Designing an antibody against a YgiT-type zinc finger protein

The target is a bacterial YgiT-type zinc finger domain-containing protein: MKCSACQNNMVMKKGTIDLRISEKLCFVRNVSYEECHVCGERVLSPKVSQNIFERIKTRQFIEETVKIPVLDCA

The starting antibody Fv, numbered sequentially along each chain, is: VH: QVQLVQSGAEVKKPGASVKVSCKASGYNFTRSYHTWVRQAPGQGLEWMGWILAYNGVTNYAQRLQGRVTMTTDTSTSTAYMELRSLRSDDTAVYYCARMERFMDFFPLYYIDPWGQGTLVTVSS VL: DIQMTQSPSSLSASVGDRVTITCRASQSIYFFLNWYQQKPGKAPKLLISAADFLESGVPSRFSGSGSGTDFTLTISSLQPDDFATYYCQQGDPNSSTFGQGTKLEIK

Folding the sequences together gives this model.
């Protein structure tokens, strides 16, 4: 598949991505995606994206508590 | 606050070229895709293609390939669309718009906001 | 290219009616469907992205549904401000196409 940002070929990878949804962070583990080896653009396949979107809408996920360091520059 | 302001109406003869400008404000122009959509009088919307501002990569509609050129000037946050070898059926309102990803990593885009449109009339 | 076909091409309805506009893709576009509203002399306005995601500032009487090839825009109780032409659009950046439009006229 060609990268929509730079038109170079993309490479299949599997790992964790982080989505921001209404200021909330959602980790998607063990997901297949494509990545451009030139510019680093990452994209889900249409089928994988549909599955993830449906699971988020129907709340098919678990919630975990993590400690996040916060820097306040105020 | 986010807005796109286009150049004024143009009247052209068949065989001429037209170049429409689109000045963006209120967002990161350089990181954005910009698309052009035209609408002939009384007709529907026709997608013309897009350009990614920071590297100039384009994707043109097949029907316009070879006649259309899209460019950007990141120093002025301005997108341009040039259509060559004009014909009477190129008479339309030409819209510029920002094309934006629905969600990070998702291969879905939508078009928002739109410029006010530029009427290009091609008549002999 | 994927063809997007809207039904009906035009309709008339009364204030308070429930209105349904459909969009069919010639092959599956998953949930990659956007809806736009256009009033005469104005640029189109995004109403719904991703088949059913209502954009900020759009009245809740608008809703979208569908996936695959068949999609629906619904106005639950038609208001005078809703007469316009409505377009569906396939949101794939490699082959973005619009439906032919549905003109909604209010009696």
């Amino acid at each position: 598949m060609k990268c929509s940002a730079c038109q170079n070929n993309m490479v299949m990878k599997k790992g964790t991505i982080d989505l921001r949804i209404s200021e909330k962070l959602c980790f998607v583990r063990n997901v297949s995606y494509e990545e451009c080896h030139v510019c680093g653009e990452r994209v889900l396949s249409p089928k994988v994206s549909q599955n993830i979107f449906e699971r988020i809408k129907t709340r098919q996920f678990i919630e975990e508590t993590v400690k996040i360091p916060v820097l306040d520059c105020a | 606050q986010v807005q796109l302001v286009q150049s004024g109406a143009e009247v052209k003869k068949p065989g001429a070229s037209v170049k429409v400008s689109c000045k963006a404000s209120g967002y990161n122009f350089t990181r954005s895709y910009h698309t052009w959509v035209r609408q002939a009088p009384g007709q529907g919307l026709e997608w013309m293609g897009w350009i990614l501002a920071y590297n100039g990569v384009t994707n043109y509609a097949q029907r316009l390939q070879g006649r259309v050129t899209m460019t950007t000037d990141t120093s002025t946050s301005t997108a341009y669309m040039e259509l060559r070898s004009l014909r009477s059926d190129d008479t339309a309102v030409y819209y510029c718009a920002r094309m934006e990803r629905f969600m990070d990593f998702f291969p879905l885009y939508y078009i928002d906001p739109w410029g006010q449109g530029t009427l290009v009339t091609v008549s002999s | 290219d994927i063809q997007m076909t809207q039904s009906p091409s035009s309709l008339s309805a009364s204030v308070g009616d429930r209105v349904t506009i459909t969009c069919r893709a010639s092959q599956s576009i998953y949930f990659f469907l956007n809806w736009y509203q256009q009033k005469p002399g104005k640029a189109p306005k995004l109403l719904i992205s991703a088949a059913d995601f209502l954009e900020s500032g759009v009245p809740s009487r608008f809703s979208g549904s569908g996936s695959g090839t068949d999609f629906t825009l619904t106005i639950s109780s038609l208001q005078p401000d809703d007469f316009a032409t409505y377009y569906c659009q396939q949101g794939d950046p490699n082959s973005s196409t619009f439906g032919q439009g549905t003109k909604l006229e209010i009696k």

All structures and binding outcomes here are computed, and none has been checked by experiment.

For the first mutant, heavy phenylalanine 105 to glycine with heavy phenylalanine 106 to isoleucine, predicted binding is much lower. In the CDR-H3 loop, Phe105 lies against the target's Ile17, Leu19, Arg42 and Leu44, while glycine keeps only the backbone hydrogen bond to Leu44. Ile106 still reaches the target's Ser49 and Phe53 but loses Leu19 and Leu44. Together, the smaller side chains probably leave this hydrophobic patch poorly covered.

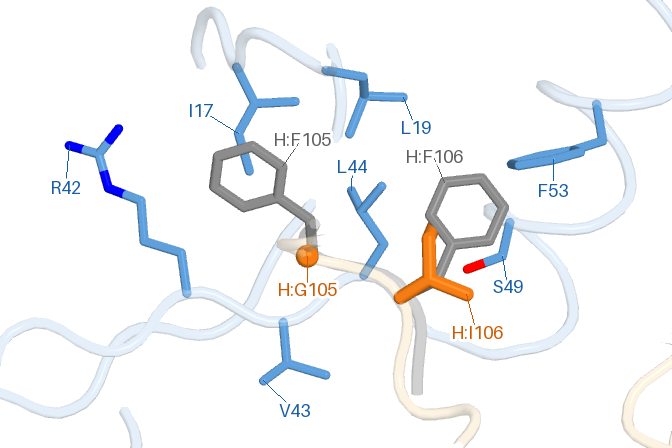
Heavy Phe105 to glycine and Phe106 to isoleucine near target Leu19, Leu44 and Phe53, with old side chains gray, new ones orange and target residues blue. Dashes in these pictures mark polar contacts in a single prediction; the description keeps to bonds found in a majority of the models.

Heavy phenylalanine 105 to tyrosine with heavy proline 107 to leucine has essentially no predicted effect. Tyrosine keeps the ring's contacts and adds a hydrogen bond to the backbone of target Asp18. Leucine retains target Val43 and also reaches Met1. Small losses elsewhere, including heavy Phe106's contact with target Leu19, may offset these gains. The starting design stays.

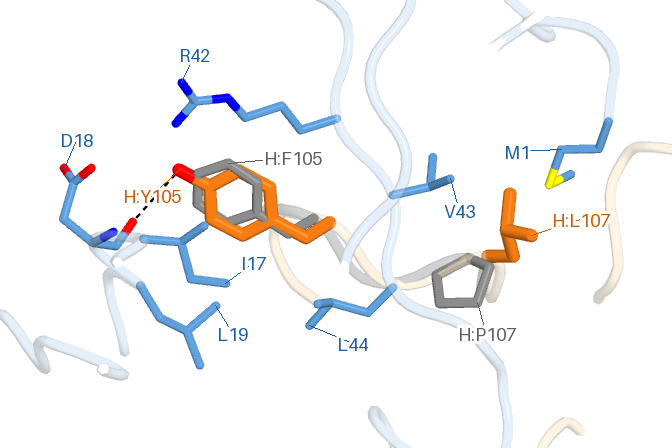
Heavy Phe105 to tyrosine and Pro107 to leucine, with target Met1, Asp18 and Val43.

When heavy methionine 103 to alanine and light aspartate 52 to glycine are introduced, predicted binding improves. Alanine only grazes target Ile21, where methionine used to rest, but heavy Phe102 and Phe106 now reach that residue. The smaller side chain may make room for the rings. In CDR-L2, glycine gives up a salt bridge to target Lys57, which appears dispensable here. Both changes go into the best design so far.

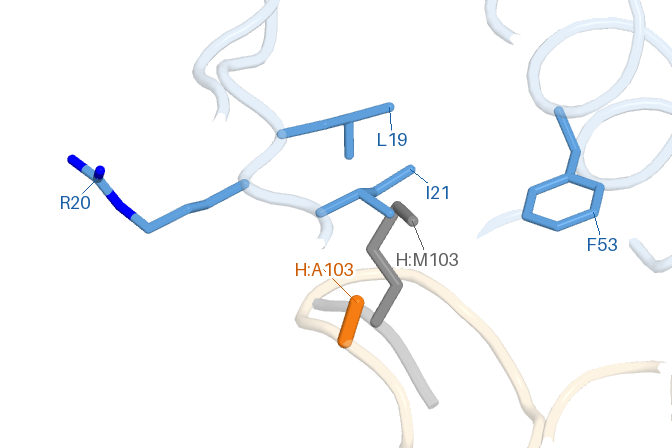
Heavy Met103 to alanine, beside target Arg20 and Ile21.

Let's talk about heavy tyrosine 33 to alanine with light phenylalanine 32 to tyrosine. This mutant badly hurts predicted binding and is dropped. In CDR-H1, alanine loses the tyrosine's faint touch on target Ser4 and Ala5. Light Tyr32 stays against target Pro46, and its contact with Ser49 becomes a hydrogen bond. These modest shifts don't explain so large a fall.

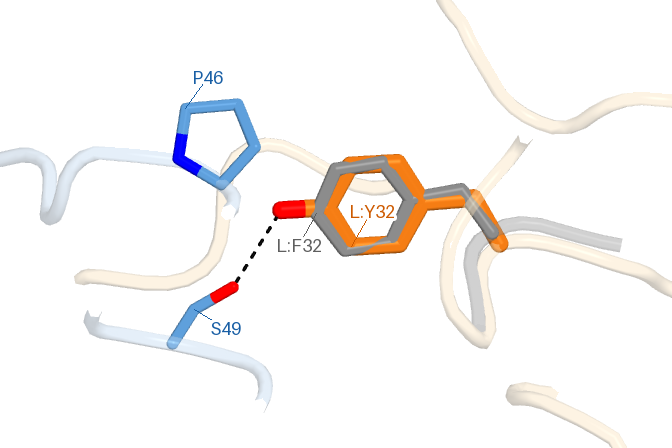
Light Phe32 to tyrosine, with target Pro46 and Ser49.

Binding is evaluated for heavy aspartate 104 to asparagine with heavy proline 107 to leucine, and the pair is predicted to help. Aspartate hardly meets the target, whereas asparagine settles along a strand, hydrogen bonding to the backbone of target Asp18 and Arg20. An amide can donate hydrogen bonds and carries no charge to repel Asp18, which may explain the fit. Leu107 keeps proline's contact with target Val43. Both changes are carried forward.

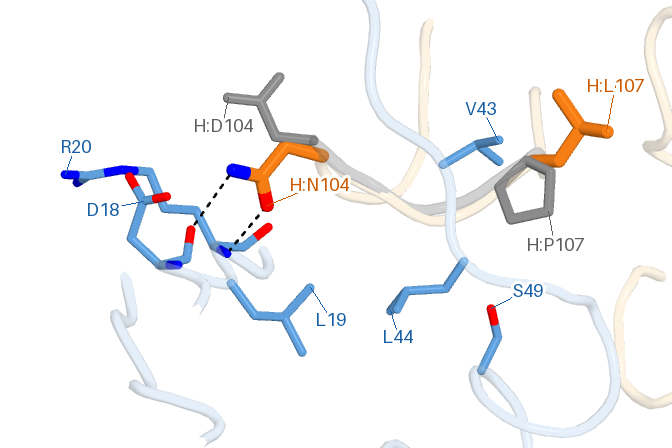
Heavy Asp104 to asparagine and Pro107 to leucine, with target Asp18, Arg20 and Val43.

For heavy valine 57 to phenylalanine with light phenylalanine 31 to leucine, predicted binding is far below the best design so far. In CDR-H2, the new ring contacts target Ala5 and Cys6 instead of Gln7. Light Leu31 gains a backbone hydrogen bond to target Gln50 but loses Ser49, and light Ala50 slips off target Phe53. Leucine may cover this helix less well than a flat ring. Neither change stays.

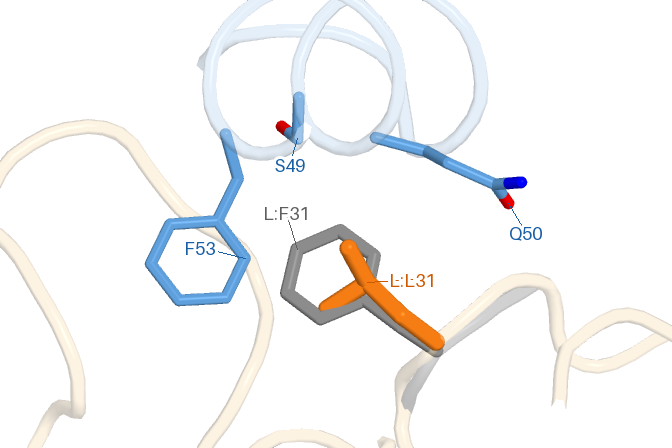
Light Phe31 to leucine, against target Ser49, Gln50 and Phe53.

Heavy tyrosine 33 to arginine, valine 57 to asparagine and isoleucine 111 to phenylalanine are together favorable in the prediction. Arg33 turns a glancing contact into hydrogen bonds with the side chain and backbone of target Ser4. Asn57 trades valine's contact with target Gln7 for a hydrogen bond to the Ala5 backbone. Polar side chains seem to suit this loop's exposed backbone, though the credit can't be divided. Heavy position 111 makes no lasting target contact either way. All three join the best design so far.

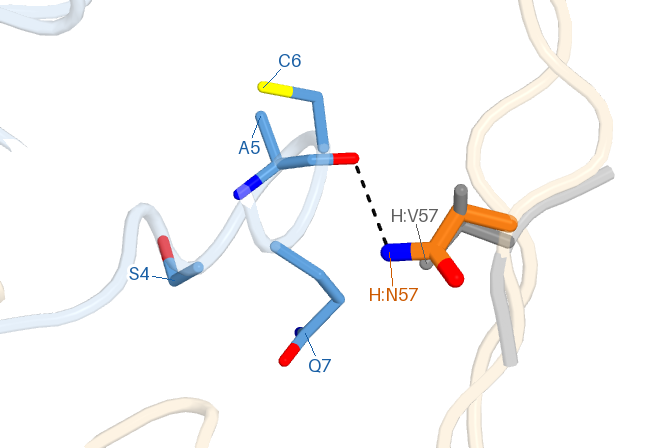
Heavy Val57 to asparagine, beside the target loop from Ser4 to Gln7.

When heavy asparagine 57 to tyrosine and light alanine 50 to isoleucine are introduced, predicted binding is greatly weakened. Tyrosine lies on target Ala5 and Cys6, bonding to the backbone of Cys6 instead of Ala5. Isoleucine touches target Phe53, as alanine does. Meanwhile, heavy Arg101 loses its hydrogen bond to target Arg42, and heavy Phe105 loses target Leu19 and Tyr33. The added bulk may shift CDR-H3, and the mutant is set aside.

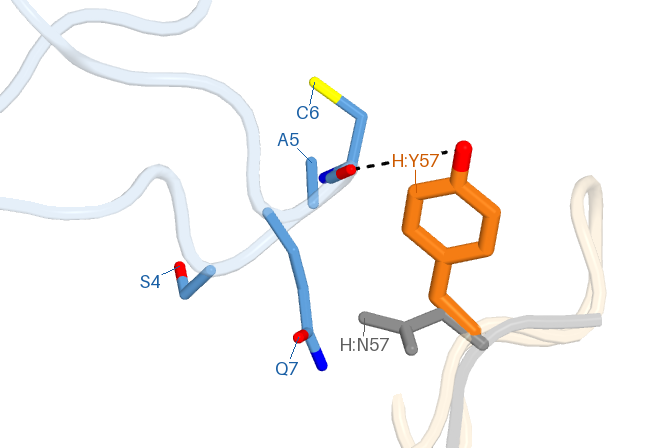
Heavy Asn57 to tyrosine, with target Ala5 and Cys6.

Let's talk about heavy asparagine 104 to arginine, heavy phenylalanine 105 to tyrosine and light tyrosine 30 to tryptophan. They sharply reduce predicted binding and are not kept. Light Trp30 preserves the contacts with target Pro46, Lys47 and Gln50. Heavy Tyr105 bonds to target Asp18 but loses target Tyr33. Arginine only skims the strand, giving up asparagine's backbone hydrogen bonds. Since Tyr105 was tolerated earlier, arginine is the likelier cause.

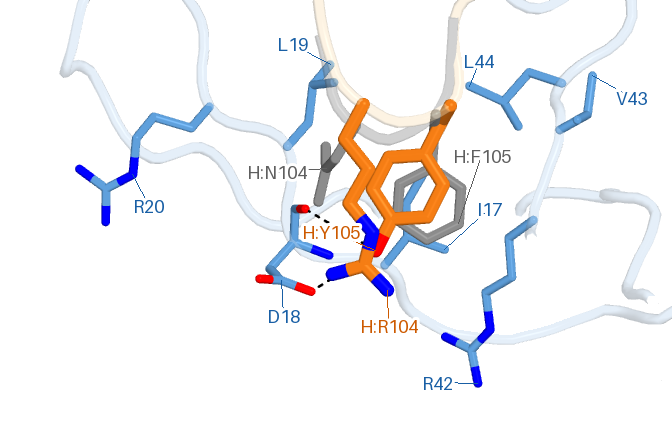
Heavy Asn104 to arginine and Phe105 to tyrosine, along target Ile17 to Arg20.

Binding is evaluated for heavy leucine 52 to isoleucine, tyrosine 54 to phenylalanine and tyrosine 109 to asparagine, which hurt considerably in the model. Ile52 keeps target Ala5, Phe54 sits closer against it, and Asn109 loses a marginal contact with target Glu41. Farther off, heavy Arg33 and Arg101 lose hydrogen bonds to the target backbone, so the damage may be indirect. The best design so far stands.

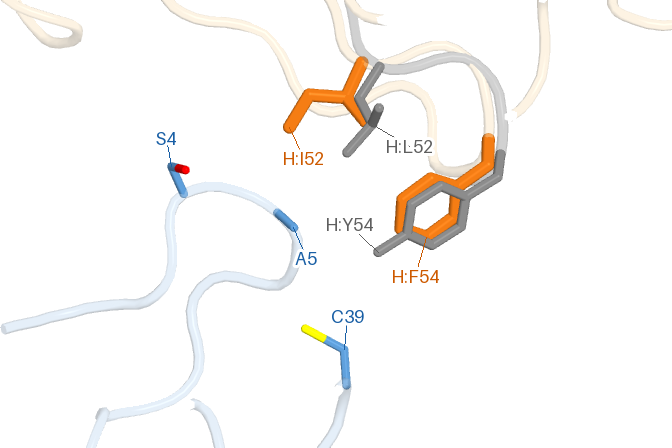
Heavy Leu52 to isoleucine and Tyr54 to phenylalanine, near target Ser4, Ala5 and Cys39.

For heavy arginine 101 to serine with light asparagine 94 to glutamine, predicted binding is lower. Serine is presumably too short to replace arginine's hydrogen bond to the backbone of target Arg42. In CDR-L3, glutamine loses a slight touch on target Ser4. Both changes are dropped.

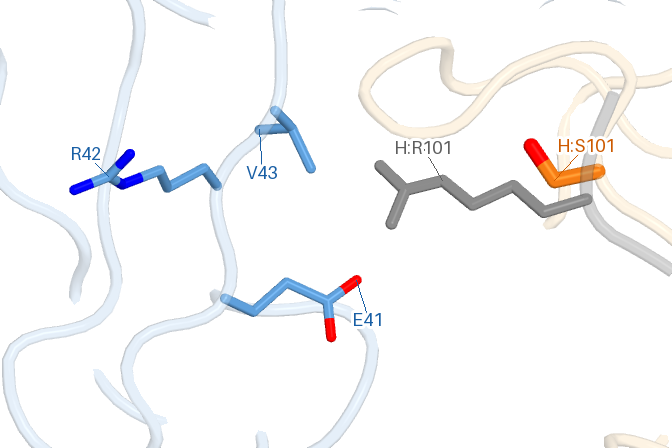
Heavy Arg101 to serine, near target Glu41, Arg42 and Val43.

Heavy arginine 101 to asparagine with heavy phenylalanine 106 to tryptophan is strongly unfavorable in the prediction and is not kept. Asparagine also misses the target's Arg42 backbone. Tryptophan touches the same residues as phenylalanine, but neighboring heavy Phe105 loses target Leu19 and Tyr33. Crowding by the larger ring may compound the lost hydrogen bond.

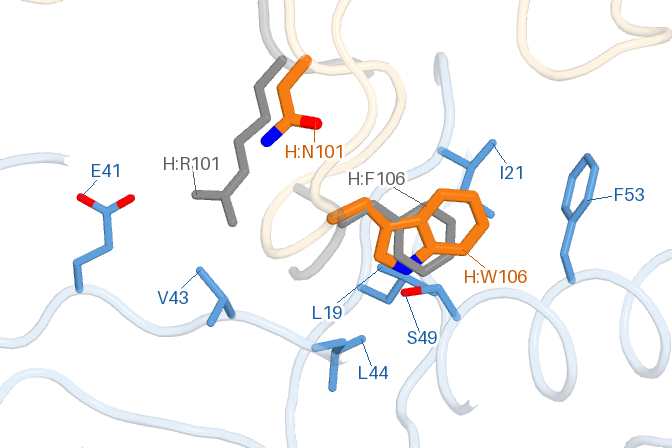
Heavy Arg101 to asparagine and Phe106 to tryptophan, with target Leu19, Glu41, Leu44 and Phe53.

When heavy alanine 103 to glutamate and light asparagine 94 to tyrosine are introduced, predicted binding falls steeply. Tyrosine adds hydrogen bonds to the backbone of target Lys2 and Ser4. Glutamate leaves target Ile21 for Leu19 and the Arg20 backbone, while heavy Asn104 loses backbone bonds to target Asp18 and Arg20. The new contacts apparently don't repay that disruption, so neither change stays.

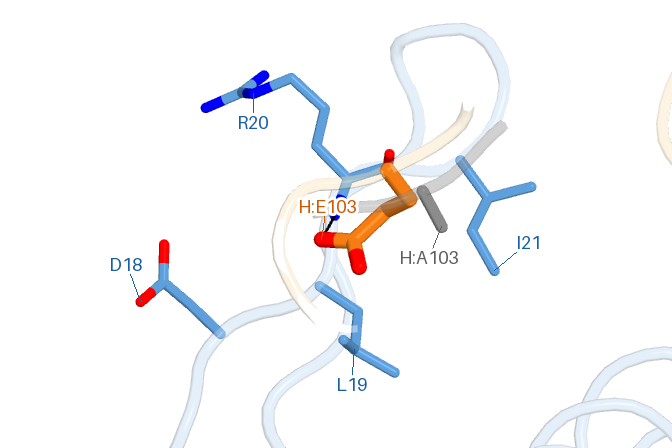
Heavy Ala103 to glutamate, beside target Leu19, Arg20 and Ile21.

Let's talk about heavy asparagine 55 to lysine with heavy alanine 103 to methionine. The pair greatly harms predicted binding and is discarded. Lysine loses the hydrogen bond to the backbone of target Ala5 and just brushes Cys6. The restored methionine lies on target Arg20 and Ile21, while heavy Phe102 loses Ile21 and heavy Asn104 again loses bonds to the strand. As with glutamate, a long side chain here seems to obstruct its neighbors.

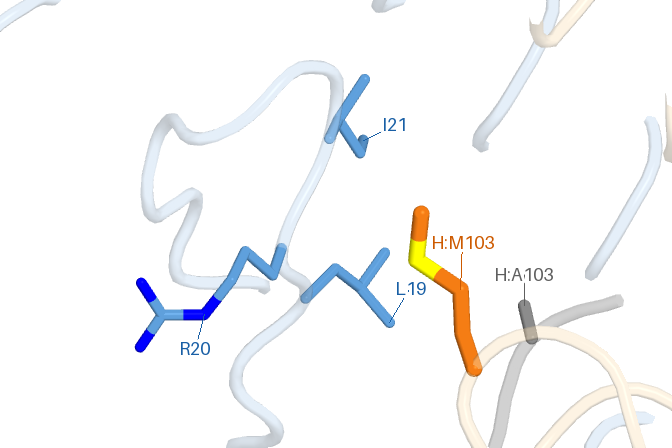
Heavy Ala103 to methionine, with target Arg20 and Ile21.

Binding is evaluated for heavy asparagine 55 to leucine, phenylalanine 105 to histidine and leucine 107 to histidine, which together carry a large predicted cost. Leucine touches target Cys6, but its side chain cannot hydrogen bond to Ala5. His107 keeps target Val43. His105 bonds to the target's Arg42 backbone, heavy Arg101 no longer does, and the ring loses target Leu19 and Tyr33. Histidine is probably too small and polar for that patch. These changes are dropped.

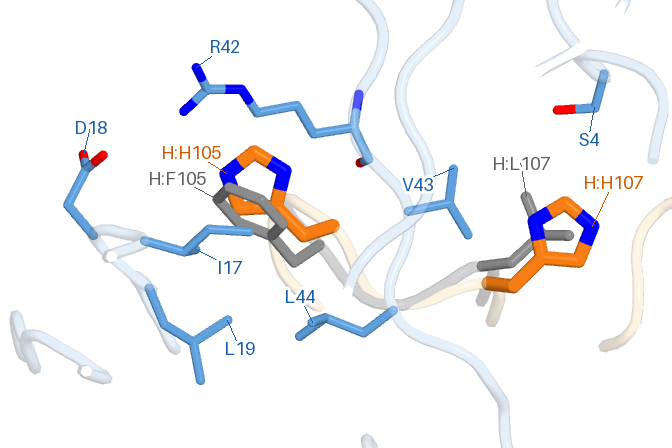
Heavy Phe105 and Leu107 to histidine, with target Leu19, Arg42, Val43 and Leu44.

The best design overall carries heavy Arg33, Asn57, Ala103, Asn104, Leu107 and Phe111, plus light Gly52. It has a confidently modelled interface and is predicted to bind far better than the start: VH: QVQLVQSGAEVKKPGASVKVSCKASGYNFTRSRHTWVRQAPGQGLEWMGWILAYNGNTNYAQRLQGRVTMTTDTSTSTAYMELRSLRSDDTAVYYCARMERFANFFLLYYFDPWGQGTLVTVSS VL: DIQMTQSPSSLSASVGDRVTITCRASQSIYFFLNWYQQKPGKAPKLLISAAGFLESGVPSRFSGSGSGTDFTLTISSLQPDDFATYYCQQGDPNSSTFGQGTKLEIK

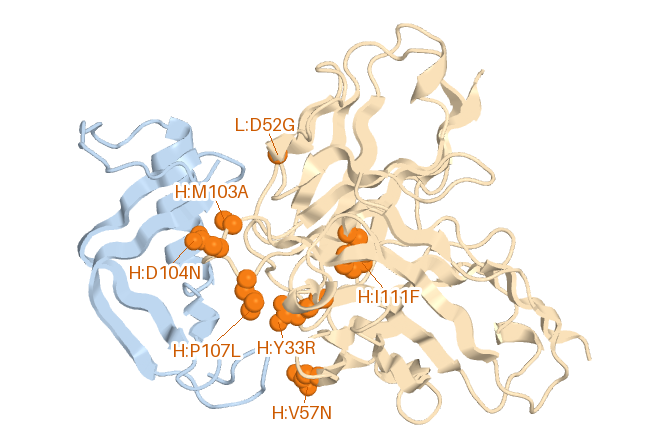
The final complex, with the target pale blue, the antibody pale orange and side chains that differ from the start as orange spheres.

The predictions favor an aromatic center, with heavy Phe102, Phe105 and Phe106 covering the target's Ile17, Leu19, Ile21, Leu44 and Phe53. Tyrosine appears tolerable at heavy 105, and heavy Leu107 rests on target Val43. Light Tyr30, Phe31 and Phe32 cover the target helix from Pro46 to Phe53.

Around that center, the models favor polar side chains that reach the target's backbone: heavy Arg33 to Ser4, heavy Asn55 and Asn57 to Ala5, heavy Arg101 to Arg42, and heavy Asn104 to Asp18 and Arg20, with a small alanine beside it at heavy 103.

Because the changes came in groups, these preferences are inferences. The predictions argue against shrinking the rings at heavy 105 and 106, enlarging heavy 103 or 106, shortening heavy Arg101, and replacing the asparagines at heavy 55, 57 and 104 with long or bulky side chains, even when those add contacts of their own.